# Editing a minibinder against an FCP1 homology domain

The target is an FCP1 homology domain-containing protein from Dikarya.

Target sequence: MVEVILNGRSMLYHVYKRPFVDYFLRKVSGWYTLVIFTASMQEYADPVIDWLDGGRGLFSRRFFRESCTQQQGGSYSKDLALVDEDLRRICLIDNSPISYSNHPANGIPIEGWISDPSDEALLDLLPVLDSLRFATDVRRILGIRGF

Starting binder sequence: SLEDYVKRFSEGLLKFLLRIYAEDRFGISDDYTLELVKVERRRVGDKVEYRFVYAAKDDDGNEVASFRVRVYFRKDDDDDLEIVEMRIDAKRKR

A model of the two together, with the target as the first chain:
Amino acid sequence: MVEVILNGRSMLYHVYKRPFVDYFLRKVSGWYTLVIFTASMQEYADPVIDWLDGGRGLFSRRFFRESCTQQQGGSYSKDLALVDEDLRRICLIDNSPISYSNHPANGIPIEGWISDPSDEALLDLLPVLDSLRFATDVRRILGIRGF
Amino acid sequence: SLEDYVKRFSEGLLKFLLRIYAEDRFGISDDYTLELVKVERRRVGDKVEYRFVYAAKDDDGNEVASFRVRVYFRKDDDDDLEIVEMRIDAKRKR
Repeated sequence: MVEVILNGRSMLYHVYKRPFVDYFLRKVSGWYTLVIFTASMQEYADPVIDWLDGGRGLFSRRFFRESCTQQQGGSYSKDLALVDEDLRRICLIDNSPISYSNHPANGIPIEGWISDPSDEALLDLLPVLDSLRFATDVRRILGIRGF
Repeated sequence: SLEDYVKRFSEGLLKFLLRIYAEDRFGISDDYTLELVKVERRRVGDKVEYRFVYAAKDDDGNEVASFRVRVYFRKDDDDDLEIVEMRIDAKRKR
């Protein structure tokens, strides 16, 4: 999932793209099947996802809040088994570790972003994702990181 | 080639994982660098084992952690490269 944050909670008036997100999506779409999994309601998320997609058909599936499990404290976890029962070749990029708490070895952390135009976190993930394409089971690689 | 791939792997994915490991297990944040100390390889059956040694060094050059990593690769056809598994043995220094 690529994170997009609506600034100021002004519904649909200000949406900022994280730096390099268009380039990132173009590169990773050639390597992976892309899926959106968001804790947002569909009616709020779809316009943002459509804007990011730009008519390219980048995202094979979209999952919204109703597909998430609400945890104690109001956070949401994302059950990756909904995407595919075979977890060997799924990873979730998310700024909240709670999101992948059901499958800690499938998560890739990224810092949250609001507006810093010098942020390069998505570029920094490209070498990671490029190498990870060749993992027989991503959990055997990601799982040693202490989750 | 496998050597070219392993070089990119060690500079990208492996360092990324080691930084996460250092933060989670040792509480070490952004004030260090990861230095590749040694790389060895050997054939193990249908796999190639790479052994990496990384040192985490602070701004003063003091080693604050060390990582010994074994990564197993398989390349069964000219076109099919696999990362089979990875194991890490890490020690916190002072």

Every structure and binding outcome described here is a computational prediction, not a measurement.

## Round 1: Phe16→Leu

When Phe16→Leu is introduced into binder helix 1, the predicted complex is far weaker. Phe16 lies against target Ile108, Pro109, Leu125 and Val128, whereas the variant cannot be placed reliably on the target. Leucine is probably too small to cover this hydrophobic patch. The starting design remains the baseline.

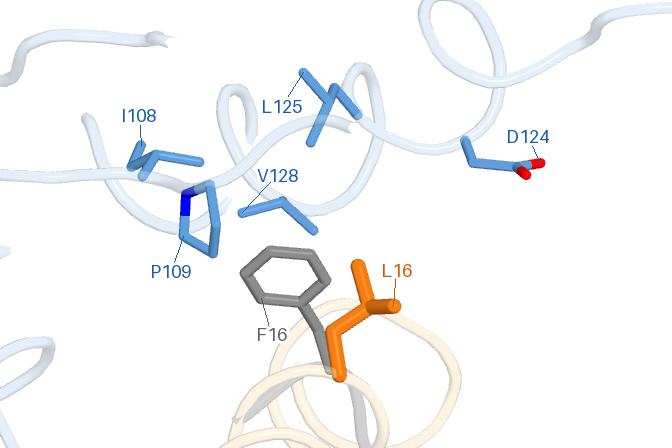
Phe16→Leu overlaid on the baseline pose near target Ile108, Pro109, Leu125 and Val128, with the old side chain gray, the new one orange and target residues blue. In every panel, a dashed line is a polar contact in that particular model; the discussion ignores those that don't recur across predictions.

## Round 2: Arg25→Leu, Leu81→His

Per the model, Arg25→Leu with Leu81→His probably impairs recognition severely, and both are dropped. Binder Arg25 in helix 1 only grazes target Gly146, as Leu81 in strand 4 does target Phe134. Such marginal contacts do not explain why the variant lacks a dependable binding mode.

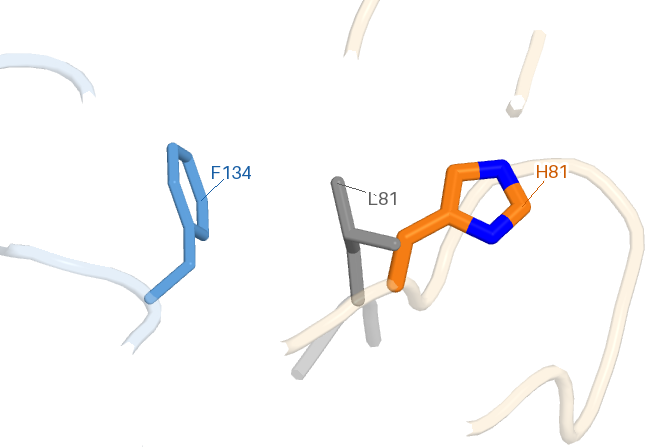
Leu81→His overlaid on the baseline pose beside target Phe134.

## Round 3: Leu13→Val, Leu81→Lys

In the variant with Leu13→Val and Leu81→Lys, the predicted interaction is greatly weakened, so the baseline stands. Leu13 in binder helix 1 nestles against target Val128, Ser131 and Leu132. The shorter valine may fail to reach them, but the variant's placement is uncertain and the new charge at binder position 81 could also contribute.

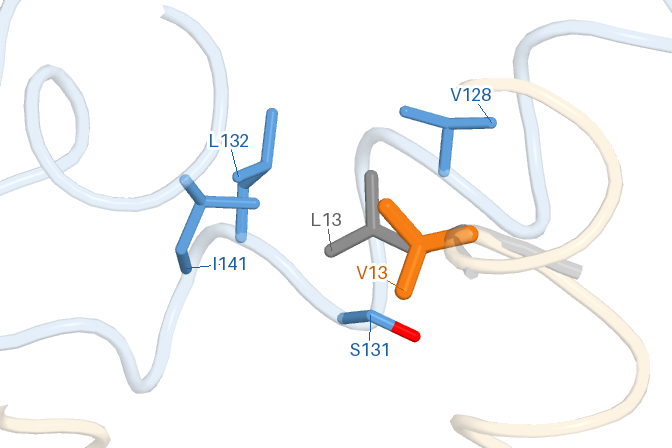
Leu13→Val with target Val128, Ser131, Leu132 and Ile141.

## Round 4: Phe16→Leu, Glu82→Arg

Versus the baseline, Phe16→Leu with Glu82→Arg is predicted to bind far worse and is discarded. Glu82 in binder strand 4 only brushes target Phe134 and Thr136, and the variant has no well-defined complex. Losing the Phe16 ring is sufficient for this result in round 1, and the arginine does not rescue it.

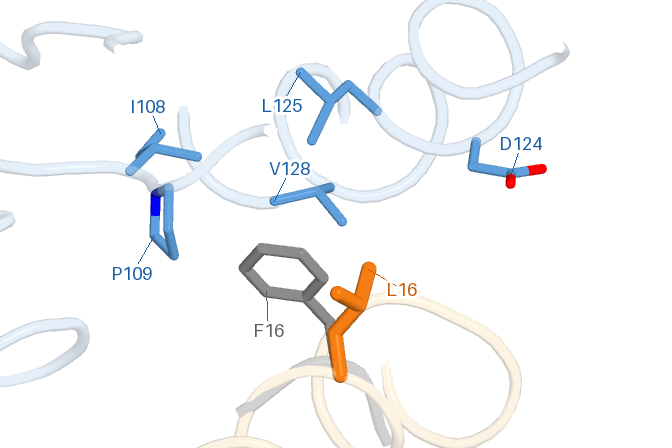
Phe16→Leu superimposed on the baseline pose, with target Ile108, Pro109, Leu125 and Val128.

## Round 5: Leu13→Val, Leu17→Lys, Ile20→Leu

When Leu13→Val, Leu17→Lys and Ile20→Leu are introduced, the modelled complex is far weaker, and none is kept. All lie in binder helix 1, where Leu17 meets target Leu142 and Ile20 meets target Pro109. No reliable arrangement emerges for the variant. Burying a lysine among nonpolar residues is plausibly costly, although its effect is not isolated.

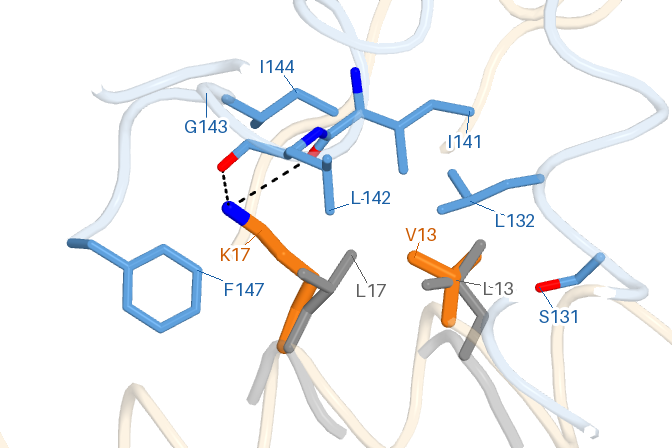
Leu13→Val and Leu17→Lys near target Leu132, Ile141, Leu142 and Ile144.

## Round 6: Phe9→Trp, Leu13→Ile, Ile83→Gln

Per the model, combining Phe9→Trp, Leu13→Ile and Ile83→Gln probably impairs recognition greatly, leaving the baseline unchanged. Binder Phe9 only skims target Ser131. Ile83 in strand 4, however, forms backbone hydrogen bonds with target Phe134 and Thr136 and rests against Ala135 and Ile141. The variant cannot be positioned with confidence. Polar glutamine may suit this nonpolar site poorly, though either helix edit could share responsibility.

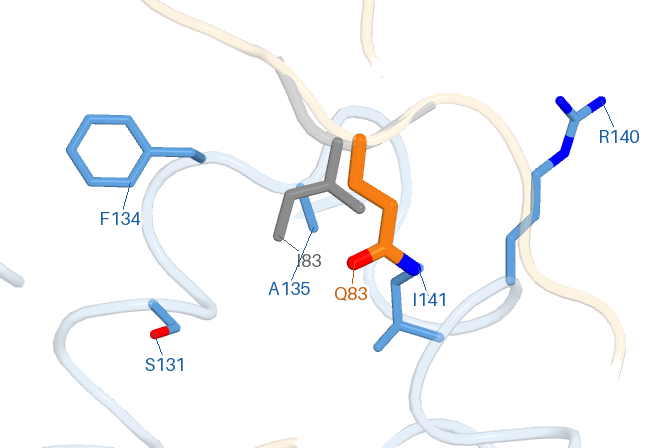
Ile83→Gln overlaid on the baseline pose near target Phe134, Ala135 and Ile141.

## Round 7: Val84→Glu, Ile88→Val

In the variant with Val84→Glu and Ile88→Val, the computed interaction is strengthened, and it becomes the baseline. Both edits lie in binder strand 4. Val84 has only faint contact with target Thr136 and Arg140, whereas Glu84 makes a backbone hydrogen bond to Arg140. Val88 retains the contact with target Ile144. An acid near the arginine and a smaller side chain beside Ile144 could each help.

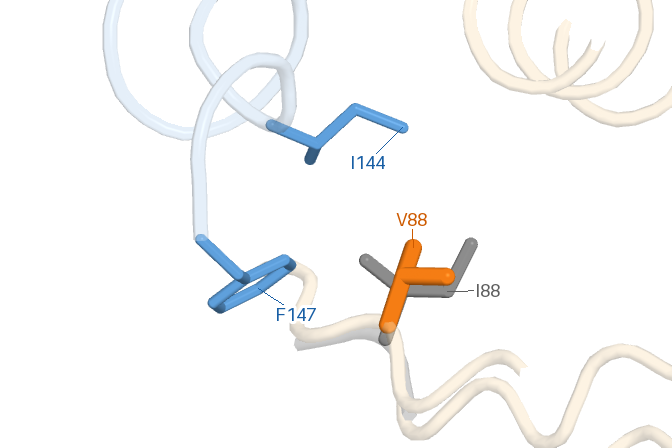
Ile88→Val with target Ile144 and Phe147.

## Round 8: Arg70→Lys, Glu85→Asp

Versus the baseline, Arg70→Lys with Glu85→Asp is predicted to bind better, and both carry forward. Binder position 70, in strand 3, has no persistent target contact before or after. In strand 4, Asp85 keeps the salt bridge to target Arg140 but loses the glutamate's packing against it. The shorter acid may form the ion pair with less loss of flexibility, but the contacts alone do not explain the gain.

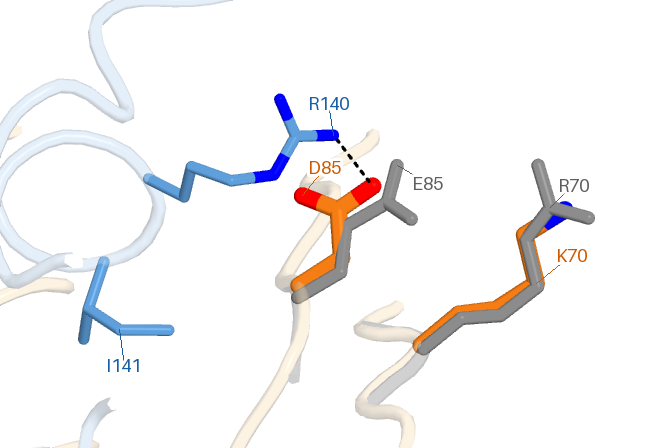
Glu85→Asp and Arg70→Lys with target Arg140 and Ile141.

## Round 9: Phe16→Lys, Ile83→Leu

When Phe16→Lys and Ile83→Leu are introduced, the predicted complex is weaker, and neither is retained. Binder Lys16 reaches target Val128 but gives up Ile108, Pro109 and Leu125. Binder Leu83 preserves the backbone pairing with target Phe134 and Thr136 but no longer presses against Phe134. Reduced hydrophobic coverage is a likely cause.

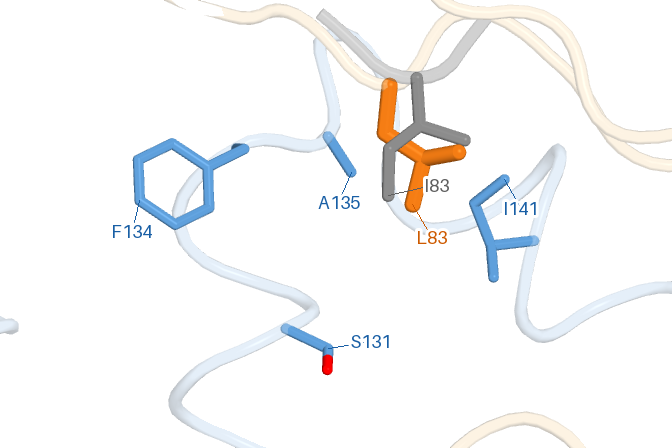
Ile83→Leu with target Ser131, Phe134, Ala135 and Ile141.

## Round 10: Glu84→Arg, Asp85→Glu, Arg87→Lys

Per the model, Glu84→Arg, Asp85→Glu and Arg87→Lys together probably impair recognition severely, so the baseline holds. Binder position 85 loses its salt bridge to target Arg140, which Arg84 only grazes. Binder positions 87 and 89 leave target Phe147, and Ile83 loses packing with target Phe134, although Ile20 gains target Arg145. Because Glu85 forms the bridge in earlier designs, the neighboring charge reversal may be what disrupts it.

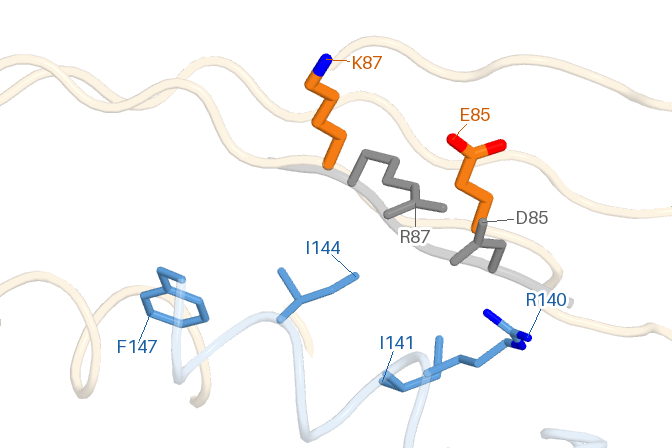
Arg87→Lys and Asp85→Glu with target Arg140, Ile141, Ile144 and Phe147.

## Round 11: Tyr21→Phe, Val88→Ile

In the variant with Tyr21→Phe and Val88→Ile, the modelled interaction is weakened, and both edits are dropped. In binder helix 1, Tyr21 lightly touches target Ile144, whereas Phe21 and its neighbor Ile20 meet target Arg145. Binder Ile88 still contacts target Ile144, but Arg87 and Asp89 lose target Phe147. The bulkier isoleucine may displace the strand, a reading consistent with round 7 but not tested alone.

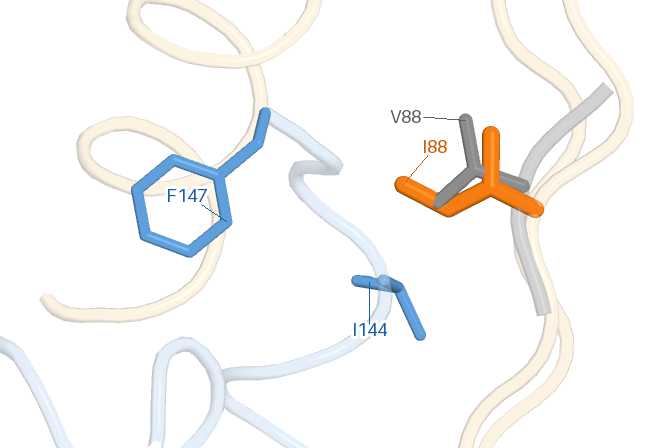
Val88→Ile beside target Ile144 and Phe147.

## Round 12: Glu84→Ala, Asp85→Ser

Versus the baseline, Glu84→Ala with Asp85→Ser is expected to bind far worse and is set aside. Contacts at binder position 84 stay marginal, but Ser85 cannot form the salt bridge to target Arg140, and binder Arg87 and Asp89 again leave target Phe147. A new salt bridge from binder Arg8 to target Asp130 and contact from binder Ile20 to target Arg145 do not compensate. Negative charge near Arg140 appears important.

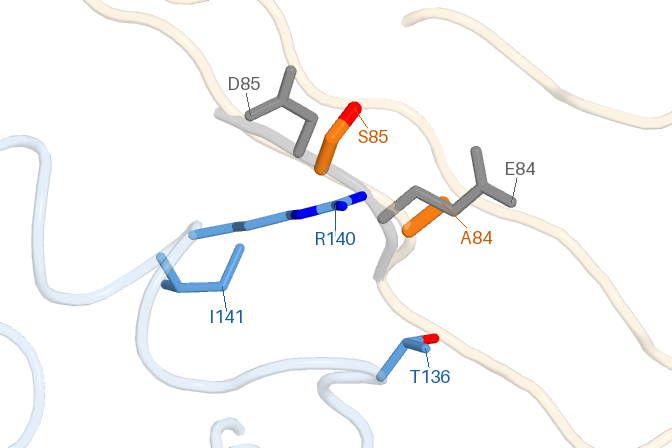
Asp85→Ser and Glu84→Ala with target Thr136, Arg140 and Ile141.

## Round 13: Leu13→Ile, Arg87→Asp

When Leu13→Ile and Arg87→Asp are introduced, the computed complex is far weaker, and the baseline stays. Binder Ile13 touches the same target residues as leucine. Asp87 removes a positive charge near target Arg140, yet makes no lasting contact, and binder positions 87 and 89 both lose target Phe147. That packing may matter more than relieving repulsion, though isoleucine's different branching could also carry a cost.

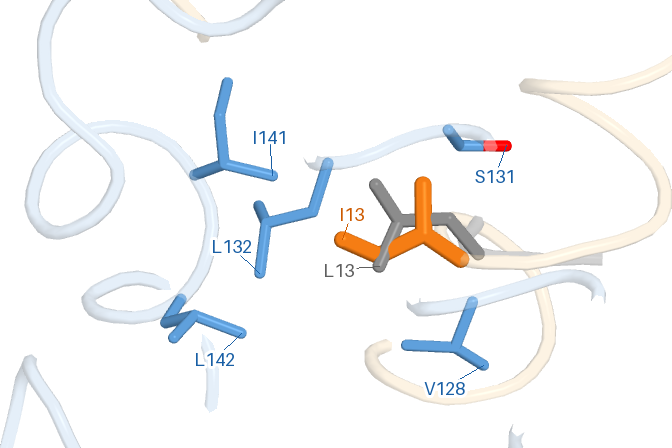
Leu13→Ile with target Val128, Ser131, Leu132 and Ile141.

## Round 14: Arg87→Phe

Per the model, Arg87→Phe probably enhances recognition of the target, and it joins the baseline. Binder Arg87 contacts target Phe147 but sits near the like-charged Arg140. Phe87 lies along target Arg145, Gly146 and Phe147. The gain belongs to this single edit, presumably because the neutral ring removes repulsion while covering more of the loop.

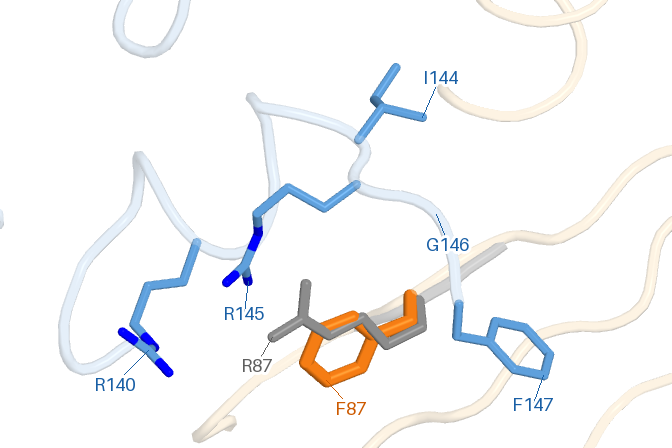
Arg87→Phe with target Arg140, Arg145, Gly146 and Phe147.

## Round 15: Tyr5→Phe, Glu82→Leu, Asp89→Lys

In the variant with Tyr5→Phe, Glu82→Leu and Asp89→Lys, the predicted interaction is strengthened, and all three carry forward. Each position keeps its partner: Phe5 in helix 1 meets target Phe134, while Leu82 and Lys89 in strand 4 meet target Thr136 and Phe147, respectively. Binder Leu13 picks up target Ile141, and binder Glu84 gains a hydrogen bond to Thr136. Less polar side chains at positions 5 and 82 may be easier to bury, but no edit can be credited individually.

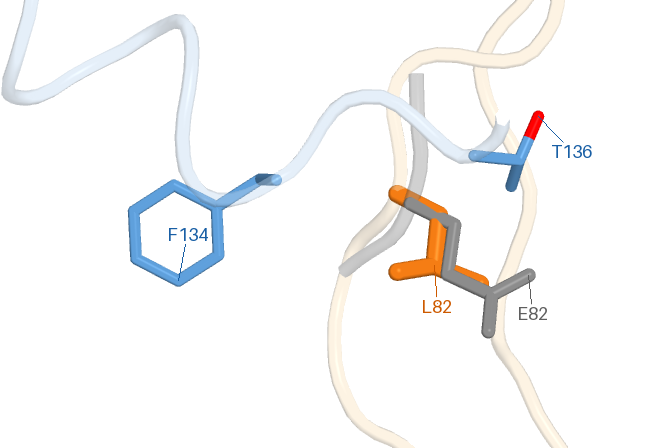
Glu82→Leu with target Phe134 and Thr136.

## Round 16: Lys47→Leu, Asp79→Gly, Asp80→Gln

Versus the baseline, the combination of Lys47→Leu, Asp79→Gly and Asp80→Gln is predicted to bind about equally well and is not adopted. Binder positions 47 (strand 2) and 79 (strand 4) make no sustained target contact in either design. Binder Gln80 and Leu82 gain target Phe134, and Ile20 gains target Ile144, so additional contacts do not necessarily improve the prediction.

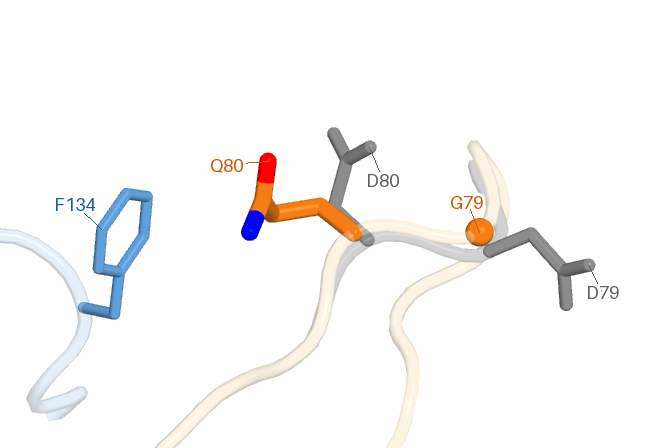
Asp80→Gln and Asp79→Gly with target Phe134.

## Round 17: Lys15→Pro, Leu17→Val

When Lys15→Pro and Leu17→Val are introduced into binder helix 1, the modelled complex is about as tight, and the baseline is kept. Position 15 does not engage the target steadily in either form. Val17 retains target Ile144 but loses Ile141 and Leu142. Binder Ile83 gains target Ala135, while Glu84 loses its hydrogen bond to target Thr136. The contacts do not readily explain this tolerance, and proline usually destabilizes helices.

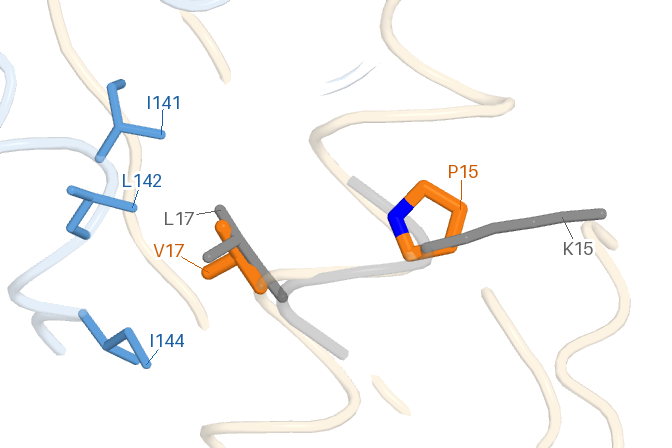
Leu17→Val and Lys15→Pro with target Ile141, Leu142 and Ile144.

## Round 18: Lys70→Arg, Ile83→Arg

Per the model, Lys70→Arg with Ile83→Arg probably impairs recognition severely, and both are rejected. In the baseline, binder Lys70 now reaches target Phe147, and Ile83 sits against target Ser131, Phe134 and Ile141. The variant has no trustworthy placement. Since earlier designs accommodate Arg70, a long, charged side chain in the largely nonpolar site of Ile83 is the likelier cause.

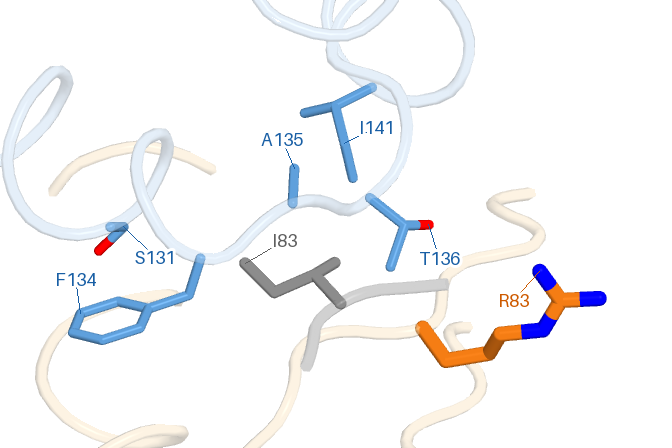
Ile83→Arg with target Ser131, Phe134, Ala135, Thr136 and Ile141.

## Final design and target preferences

The best design is that of round 15, which has a confidently modelled interface and is predicted to bind far better than the start. It carries Tyr5→Phe, Arg70→Lys, Glu82→Leu, Val84→Glu, Glu85→Asp, Arg87→Phe, Ile88→Val and Asp89→Lys.

Final binder sequence: SLEDFVKRFSEGLLKFLLRIYAEDRFGISDDYTLELVKVERRRVGDKVEYRFVYAAKDDDGNEVASFRVKVYFRKDDDDDLLIEDMFVKAKRKR

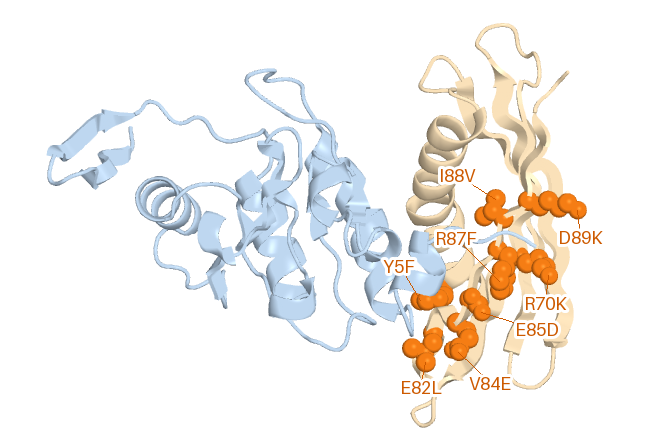
The final complex, with the target pale blue, the binder pale orange and side chains that differ from the start as orange spheres.

The predictions favor a hydrophobic face on binder helix 1. It includes an aromatic ring at position 16 over target Ile108, Pro109, Leu125 and Val128, leucine at 13 against target Val128 and Leu132, and a nonpolar residue at 17 near target Ile144.

In binder strand 4, they favor isoleucine at 83, with its backbone paired to target Phe134 and Thr136, and acids at 84 and 85, where Asp85 ultimately bridges target Arg140 and Arg145. Phenylalanine at 87 covers the target loop from Arg145 to Phe147, while valine at 88 meets target Ile144 and pairs with the Arg145 backbone.

The predictions disfavor shrinking binder Phe16 to leucine. On the less direct evidence of combined edits, they also argue against valine or isoleucine at 13, charge at 16 or 17, polar side chains at 83, and removal of the acids facing target Arg140.